A helical minibinder against a WXG100 family protein

We start with a 73-residue minibinder of three helices, which lays its first two along the helices of its target, a WXG100 family type VII secretion target from Pseudobutyrivibrio. Every structure and outcome here is computed rather than measured.

The target: MAKAGMETDIVSDKLRDLVTKAGNLDDISTGVNNLAAPLSEAWGGADAAAAVDYINALSTKMASMSEEIMKIHGWAETTMNNYIDEANKGANAYE

The starting design: ESLVEFLFEILDLIAMVFRIAGGKNLEKAESLVKNLNSKAQSLDGVLSDEEKKRVDEKAKEVIERLRKEAAKH

Computed backbone of the complex, before any changes:
């Protein structure tokens, strides 16, 4: 009982950290994407266009990583909630 | 403090949640590990080739841990 509660608390803390760090990835993705316009204006020509394409692709891939992390968070949250609910049902089924 | 360390923590978390929940839905847990690894492998310029290799190795280790846990039930 106390040991299971410690593991649930550990998972809860890790899930909170996941949300924070996924948000940081989204912020970095946005910051990377914001470099495209100044770079295009500063350089011009084909080299600038290739750099902008690289930046846009990188920003998209970072956002996609953040999305995958949030899917893992959702799965973990649902899985832990179901585990807790099933444990409670078992404890209360018959006395 | 690196992205690699964060990905390792996520991969370990998947295994921990799977174990606590009784080793159910192996296919889903494996898909989460594989999808995260796939996204990591696509991050050219953020992760080095060495860092990508480390993440791939960790993901394979975690899949083996998931399979061992499922076999207990």
């Amino acid at each position: 009982m106390a040991k299971a509660g410690m593991e649930t608390d550990i998972v809860s803390d890790k899930l909170r950290d996941l949300v924070t760090k996924a948000g940081n990835l989204d912020d970095i993705s946005t910051g990377v994407n914001n470099l495209a316009a100044p770079l295009s204006e500063a350089w011009g020509g084909a080299d600038a266009a290739a750099a902008v394409d690289y930046i846009n692709a990188l920003s998209t891939k970072m956002a996609s990583m953040s999305e995958e992390i949030m899917k893992i968070h959702g799965w973990a949250e649902t899985t832990m909630n179901n585990y807790i609910d099933e444990a409670n049902k078992g404890a209360n089924a018959y006395e | 403090e690196s992205l690699v360390e964060f990905l390792f923590e996520i991969l370990d978390l998947i295994a921990m949640v799977f174990r606590i929940a009784g080793g159910k839905n192996l296919e889903k847990a494996e898909s989460l590990v594989k999808n995260l690894n796939s996204k990591a492998q696509s991050l050219d310029g953020v992760l080095s080739d060495e860092e990508k290799k480390r993440v791939d190795e960790k993901a394979k280790e975690v899949i083996e841990r998931l399979r061992k846990e499922a076999a207990k039930h």

On the binder's first helix, F6, I10, L13, I14, V17 and I20 meet a largely nonpolar target surface that includes V11, L18, I69, I72, W75 and M80. The second helix puts binder L32 and L36 against target I72, and the following loop reaches target L58 and M62. Each step mutates the working design, the best so far, and is compared with it. Mutations always name binder residues.

We begin with M16H/I20V, on the first helix. Binder M16 touches target I10 and V11, and binder I20 touches target E7, M80 and Y83. Predicted affinity is lower. The valine keeps the same partners, while the histidine trades its nonpolar neighbors for a hydrogen bond to target E7. Either mutation may leave less hydrophobic surface buried.

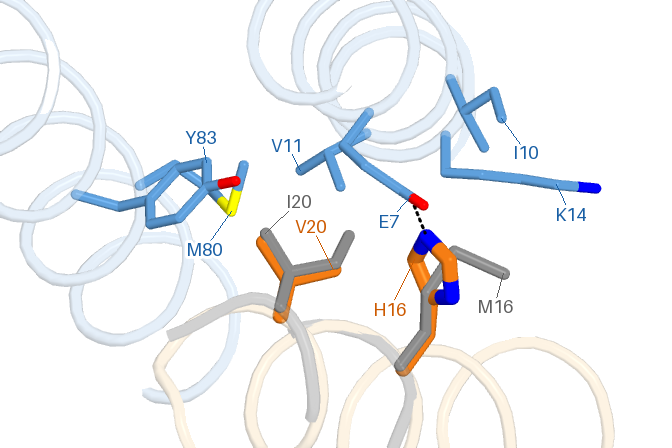
M16H/I20V near target E7, I10, V11, M80 and Y83, with old side chains gray, new ones orange and target residues blue. In every panel, a dashed line is a polar contact in that particular model; some don't hold up in repeat predictions, and the text doesn't count them.

Next comes E9Q/I20V/A29T/L43I. Besides revisiting I20, it changes binder E9, which forms a salt bridge with target K21; A29, which grazes target W75; and loop residue L43, which rests against target K61, M62 and M65. This is expected to reduce affinity. The threonine settles against target W75, but the salt bridge becomes a hydrogen bond and the isoleucine misses target M62, losses that perhaps outweigh the gain.

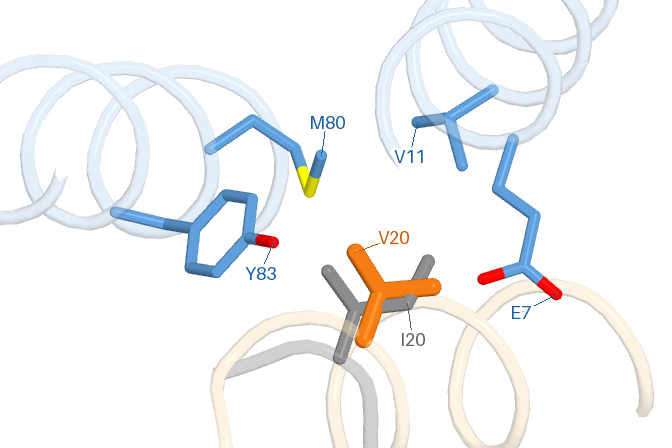
I20V beside target E7, V11, M80 and Y83.

I20A/D44K changes that same isoleucine and a loop aspartate that skims target Y54, L58 and K61. Predicted affinity is much lower. The alanine reaches only target M80, the lysine stays peripheral, and binder L43 loses target M62. Position 20 probably needs bulk, though it never changes alone.

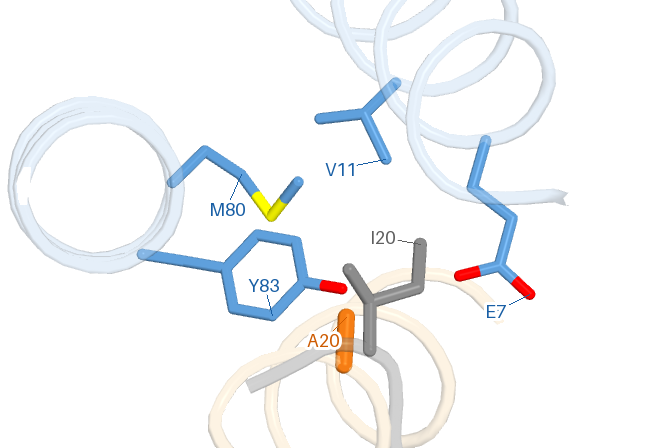
I20A with target E7, V11, M80 and Y83.

L13D/L36Y replaces two leucines: binder L13 lies against target V11, K14 and L18, and binder L36 against target M65, E68 and I72. The pair is expected to hurt badly. The tyrosine keeps those neighbors, but the aspartate gives up its packing for a salt bridge with target K21, and binder F6 and L7 lose contacts too. A charge likely fits poorly in this nonpolar stretch.

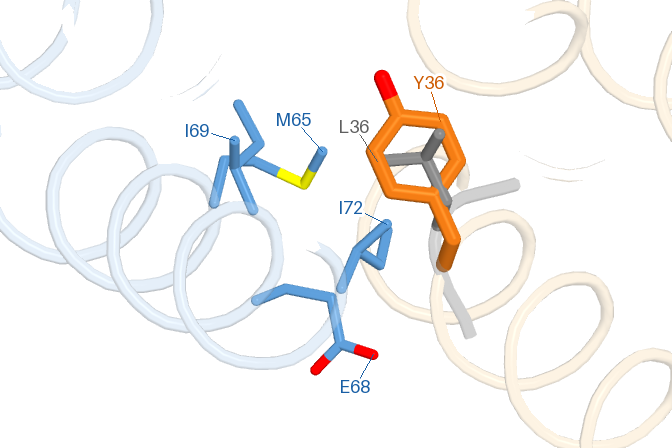
L36Y among target M65, E68, I69 and I72.

Now consider N35S/K39R/L43P/G45N. On the second helix, binder N35 touches target E68, and K39 lies along target S64, M65 and E68, hydrogen bonding to the serine. In the binder's loop, L43 covers the patch around target M62, and G45 brushes target Y54. Predicted affinity is far lower. The new serine hydrogen bonds to target E68 and the arginine forms salt bridges with target E67 and E68, yet the proline makes no lasting contact. Added polar bonds may be a poor exchange for the leucine's packing.

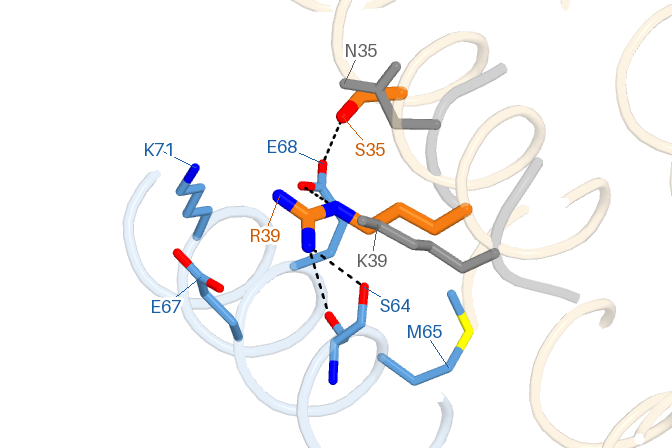
N35S/K39R facing target S64, M65, E67, E68 and K71.

In F6Y/V17L/K28L/L32Y, binder F6 starts against target L18, K21 and I69, and V17 amid target V11, W75, A76, T79 and M80. Binder K28 and L32 both touch target W75, the leucine also reaching target I72. This set is expected to reduce affinity sharply. Both tyrosines add contacts, but binder L17 loses target V11 and L28 scarcely reaches target W75. Larger side chains may disturb an already close fit.

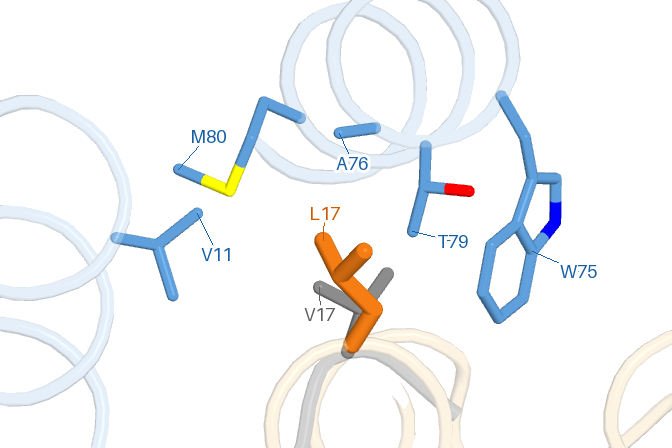
V17L amid target V11, W75, A76, T79 and M80.

Still from the starting design, we have L7I/L11F/N35R/L66I. Binder L7 touches target M65 and N35 touches target E68, while binder L11 and L66 have no regular partner on the target. Predicted affinity is higher, and this becomes the working design. The arginine adds a salt bridge to target E68, despite the positive target K71 nearby. Binder I7 only grazes target M65, and the other two stay off the interface. The salt bridge is a plausible cause, but the four mutations cannot be separated.

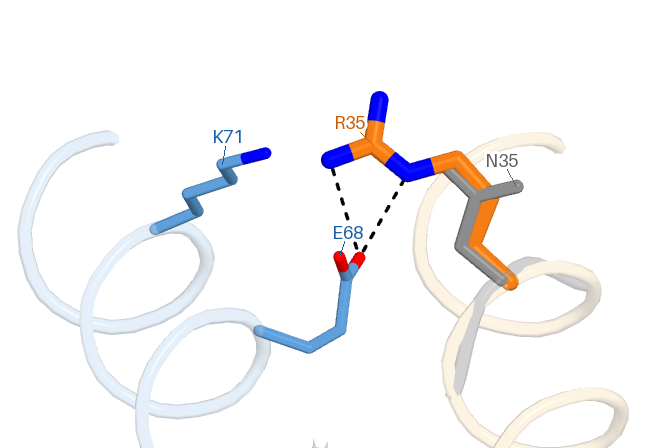
N35R next to target E68 and K71.

On that background comes F6V/I10N/A21M/S42G. Binder F6 and I10 share target L18 and I69, A21 just reaches target T79, and S42 began with a backbone hydrogen bond to target K61. The result is a much lower predicted affinity. The methionine gains a hold on target T79, but both the valine and the asparagine lose target L18, and the glycine hardly meets target K61. Smaller or more polar side chains probably leave target L18 poorly covered.

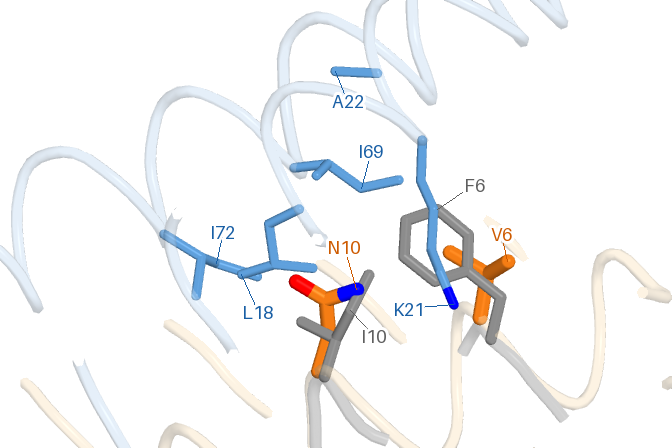
F6V/I10N near target L18, K21, I69 and I72.

F6Y/F18M/I20E/A40E alters binder F6 and I20, at opposite ends of the first helix's nonpolar face, plus F18 and A40, which lightly touch target W75 and M65 respectively. It is expected to hurt severely. The binder cannot be placed reliably, so there are no new contacts to read. One suspect is the glutamate at 20, which would face target M80 and the like-charged target E7.

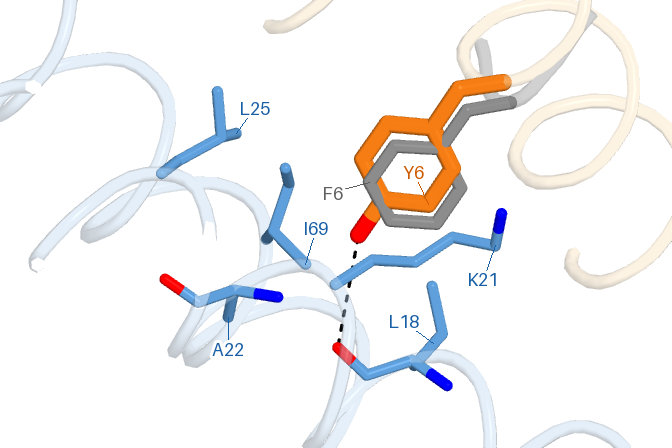
F6Y with target L18, K21, A22, L25 and I69.

Take L13I/L32R, where the first leucine touches target V11, K14 and L18 and the second touches target I72 and W75. Predicted affinity comes out lower. The arginine retains its neighbors and adds a salt bridge to target E68, but the isoleucine keeps only target K14. Binder F6 and V17 also lose target L18 and V11 respectively. Leucine's shape may matter at 13, since isoleucine branches closer to the backbone.

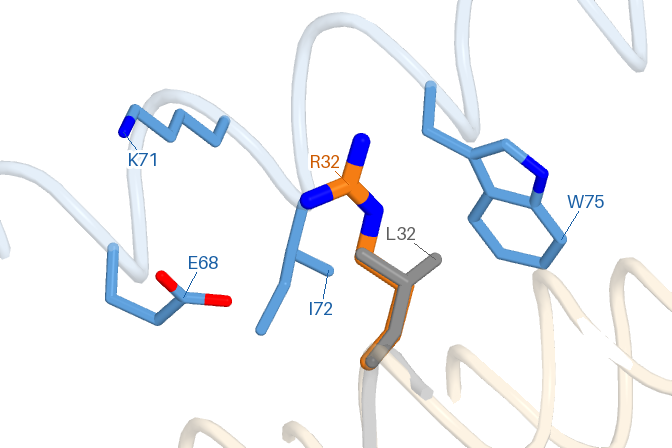
L32R beside target E68, K71, I72 and W75.

R19Y/L43I changes the binder arginine that pairs with target E7 and the loop leucine over target K61, M62 and M65. This is expected to hurt. The tyrosine finds no stable partner, the isoleucine again misses target M62, and binder V46 leaves target L58. The lost salt bridge and a looser loop could both contribute.

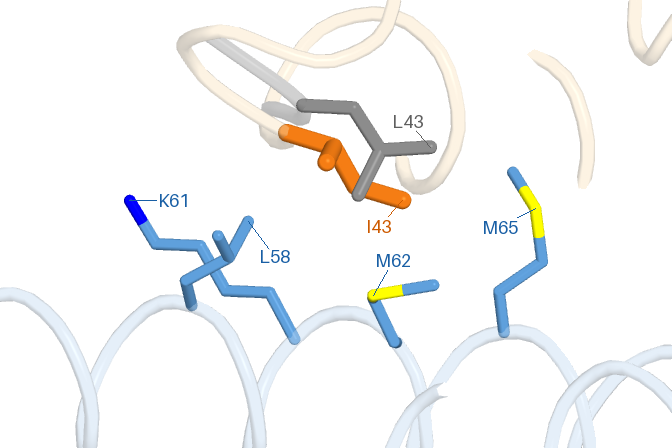
L43I near target L58, K61, M62 and M65.

V4L/F8E changes two residues on the first helix, neither in sustained contact with the target. The pair is expected to enhance affinity, and it joins the working design. The new side chains make no lasting contact either, so the interface doesn't explain the gain. Leucine generally favors a helix more than valine does, and glutamate suits solvent better than phenylalanine, so the benefit might lie within the binder itself.

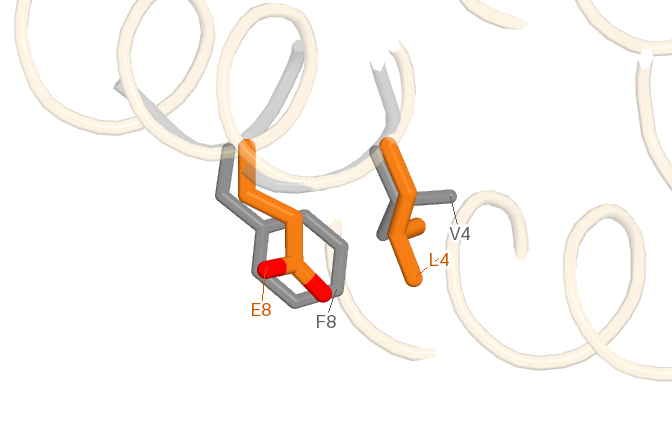
V4L/F8E, with no target residue near enough to draw.

From there we try I10L/A29S/L32Y/S42A. Binder I10 touches target L18, I69 and I72, and L32 touches target I72 and W75; binder A29 and S42 skim target W75 and K61 respectively. Predicted affinity is far lower. Positions 29, 32 and 42 all gain contacts, but binder L10 loses target I72 and V17 loses target M80. Gains along the edge apparently fail to repay losses in the center.

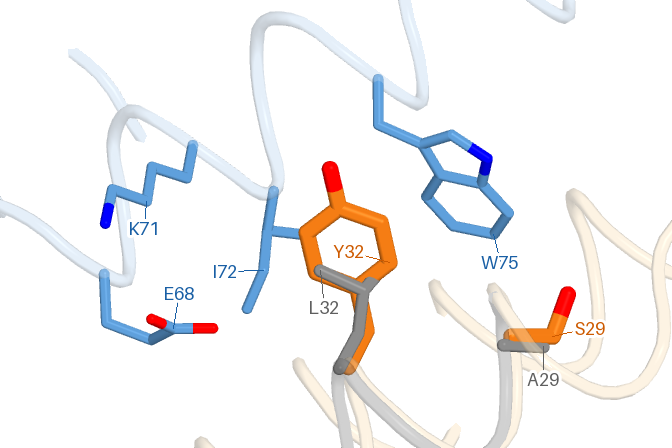
A29S/L32Y with target E68, K71, I72 and W75.

E9D/L32E/R35K/L36A involves the binder's salt bridges from E9 to target K21 and from R35 to target E68, along with both second-helix leucines on target I72. It is expected to reduce affinity greatly. Both bridges vanish, the alanine scarcely reaches the target, and the new glutamate leaves target W75 and sits near the negative target E68. Packing and charge pairing probably suffer together.

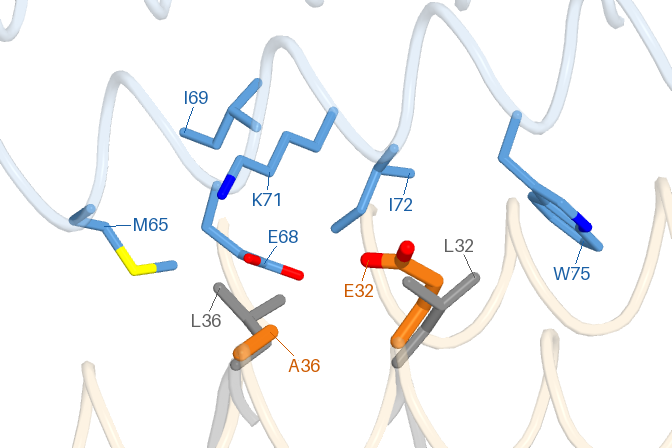
L32E/L36A facing target M65, E68, I72 and W75.

In E1D/I14K/V17R/A40V, binder E1 pairs with target K21, I14 lies on target I72 and W75, V17 fills the site around target A76, and A40 grazes target M65. Predicted affinity is much lower, and no dependable binding arrangement emerges. The likeliest reason is the cost of burying two long, charged side chains in a hydrophobic surface.

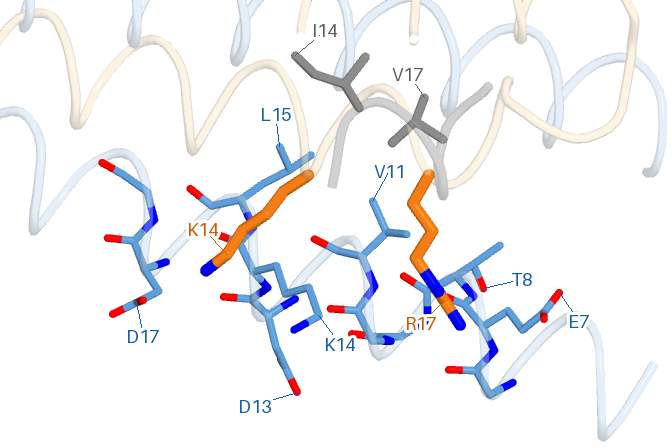
I14K/V17R laid onto the earlier design's pose, with target residues including E7, I10, V11, K14 and L18.

E27S/A40L stays on the second helix, where binder E27 has no regular target partner and A40 is just within reach of target M65. This is expected to hurt a great deal. The leucine now rests on target M65, but binder K39 loses that residue and binder L43 loses target M62. The extra bulk may push its neighbors out of place.

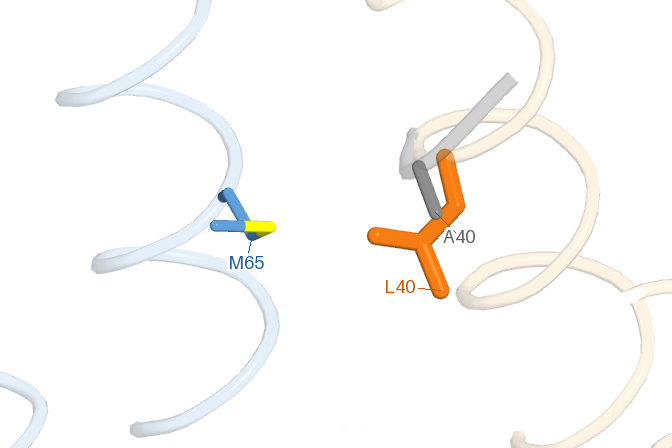
A40L beside target M65.

With M16L/S42K, we change the methionine on target I10 and V11 and the serine at the fringe of target K61. Predicted affinity is essentially unchanged, so the working design stays. The leucine keeps only target V11, and the lysine's backbone hydrogen bonds to target K61. These positions may be tolerant, or small effects may cancel.

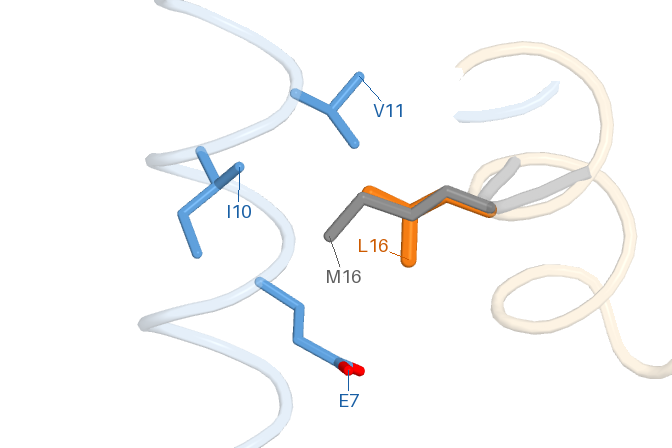
M16L near target E7, I10 and V11.

E9D/L13Q/L32M/A40L changes the binder's glutamate paired with target K21, its leucines on target L18 and W75, and its alanine near target M65. Predicted affinity is far lower. The modelled placement is too uncertain to give contacts, but a polar residue at 13 and bulk at 40 both echo earlier setbacks.

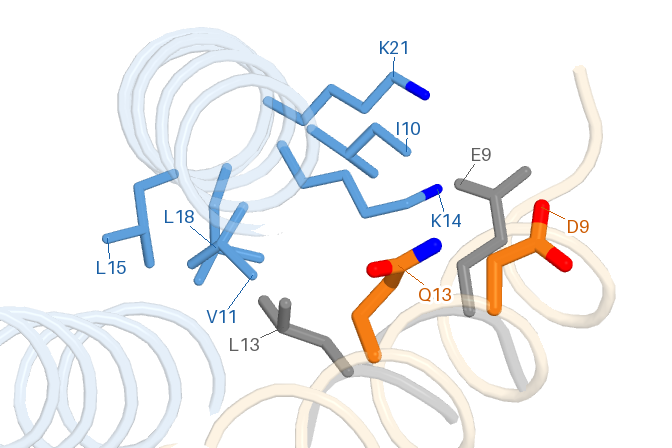
E9D/L13Q laid onto the earlier design's pose, near target V11, K14, L18 and K21.

The best design overall carries V4L/L7I/F8E/L11F/N35R/L66I. Its predicted affinity is much higher than the starting design's, and its interface is modelled with confidence.

The final design: ESLLEFIEEIFDLIAMVFRIAGGKNLEKAESLVKRLNSKAQSLDGVLSDEEKKRVDEKAKEVIERIRKEAAKH

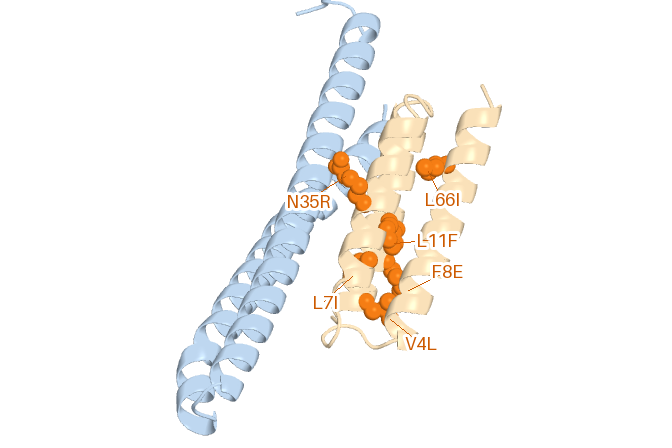
The final complex, with the target pale blue, the binder pale orange and side chains that differ from the start as orange spheres.

So what does this target want? The predictions favor a continuous, closely fitted hydrophobic face. Binder F6, I10 and L13 cover target L18; binder I14, L32 and L36 gather around target I72; binder V17 and I20 meet target M80; and binder L43 reaches target M62. Around that face, they favor complementary charges: binder E1 and E9 with target K21, binder R19 with target E7, and binder R35 with target E68.

Because mutations always came in groups, the lessons for single positions are inferences. Still, the predictions argue against polar or charged residues at binder positions 10, 13, 14 and 17, against shrinking 6, 20 or 36, and against enlarging 40. Even swaps between leucine and isoleucine at 10, 13 and 43 accompany lower predicted affinity, as does every replacement of binder L32. They favor keeping the hydrophobic center intact and seeking gains at its rim and away from the interface.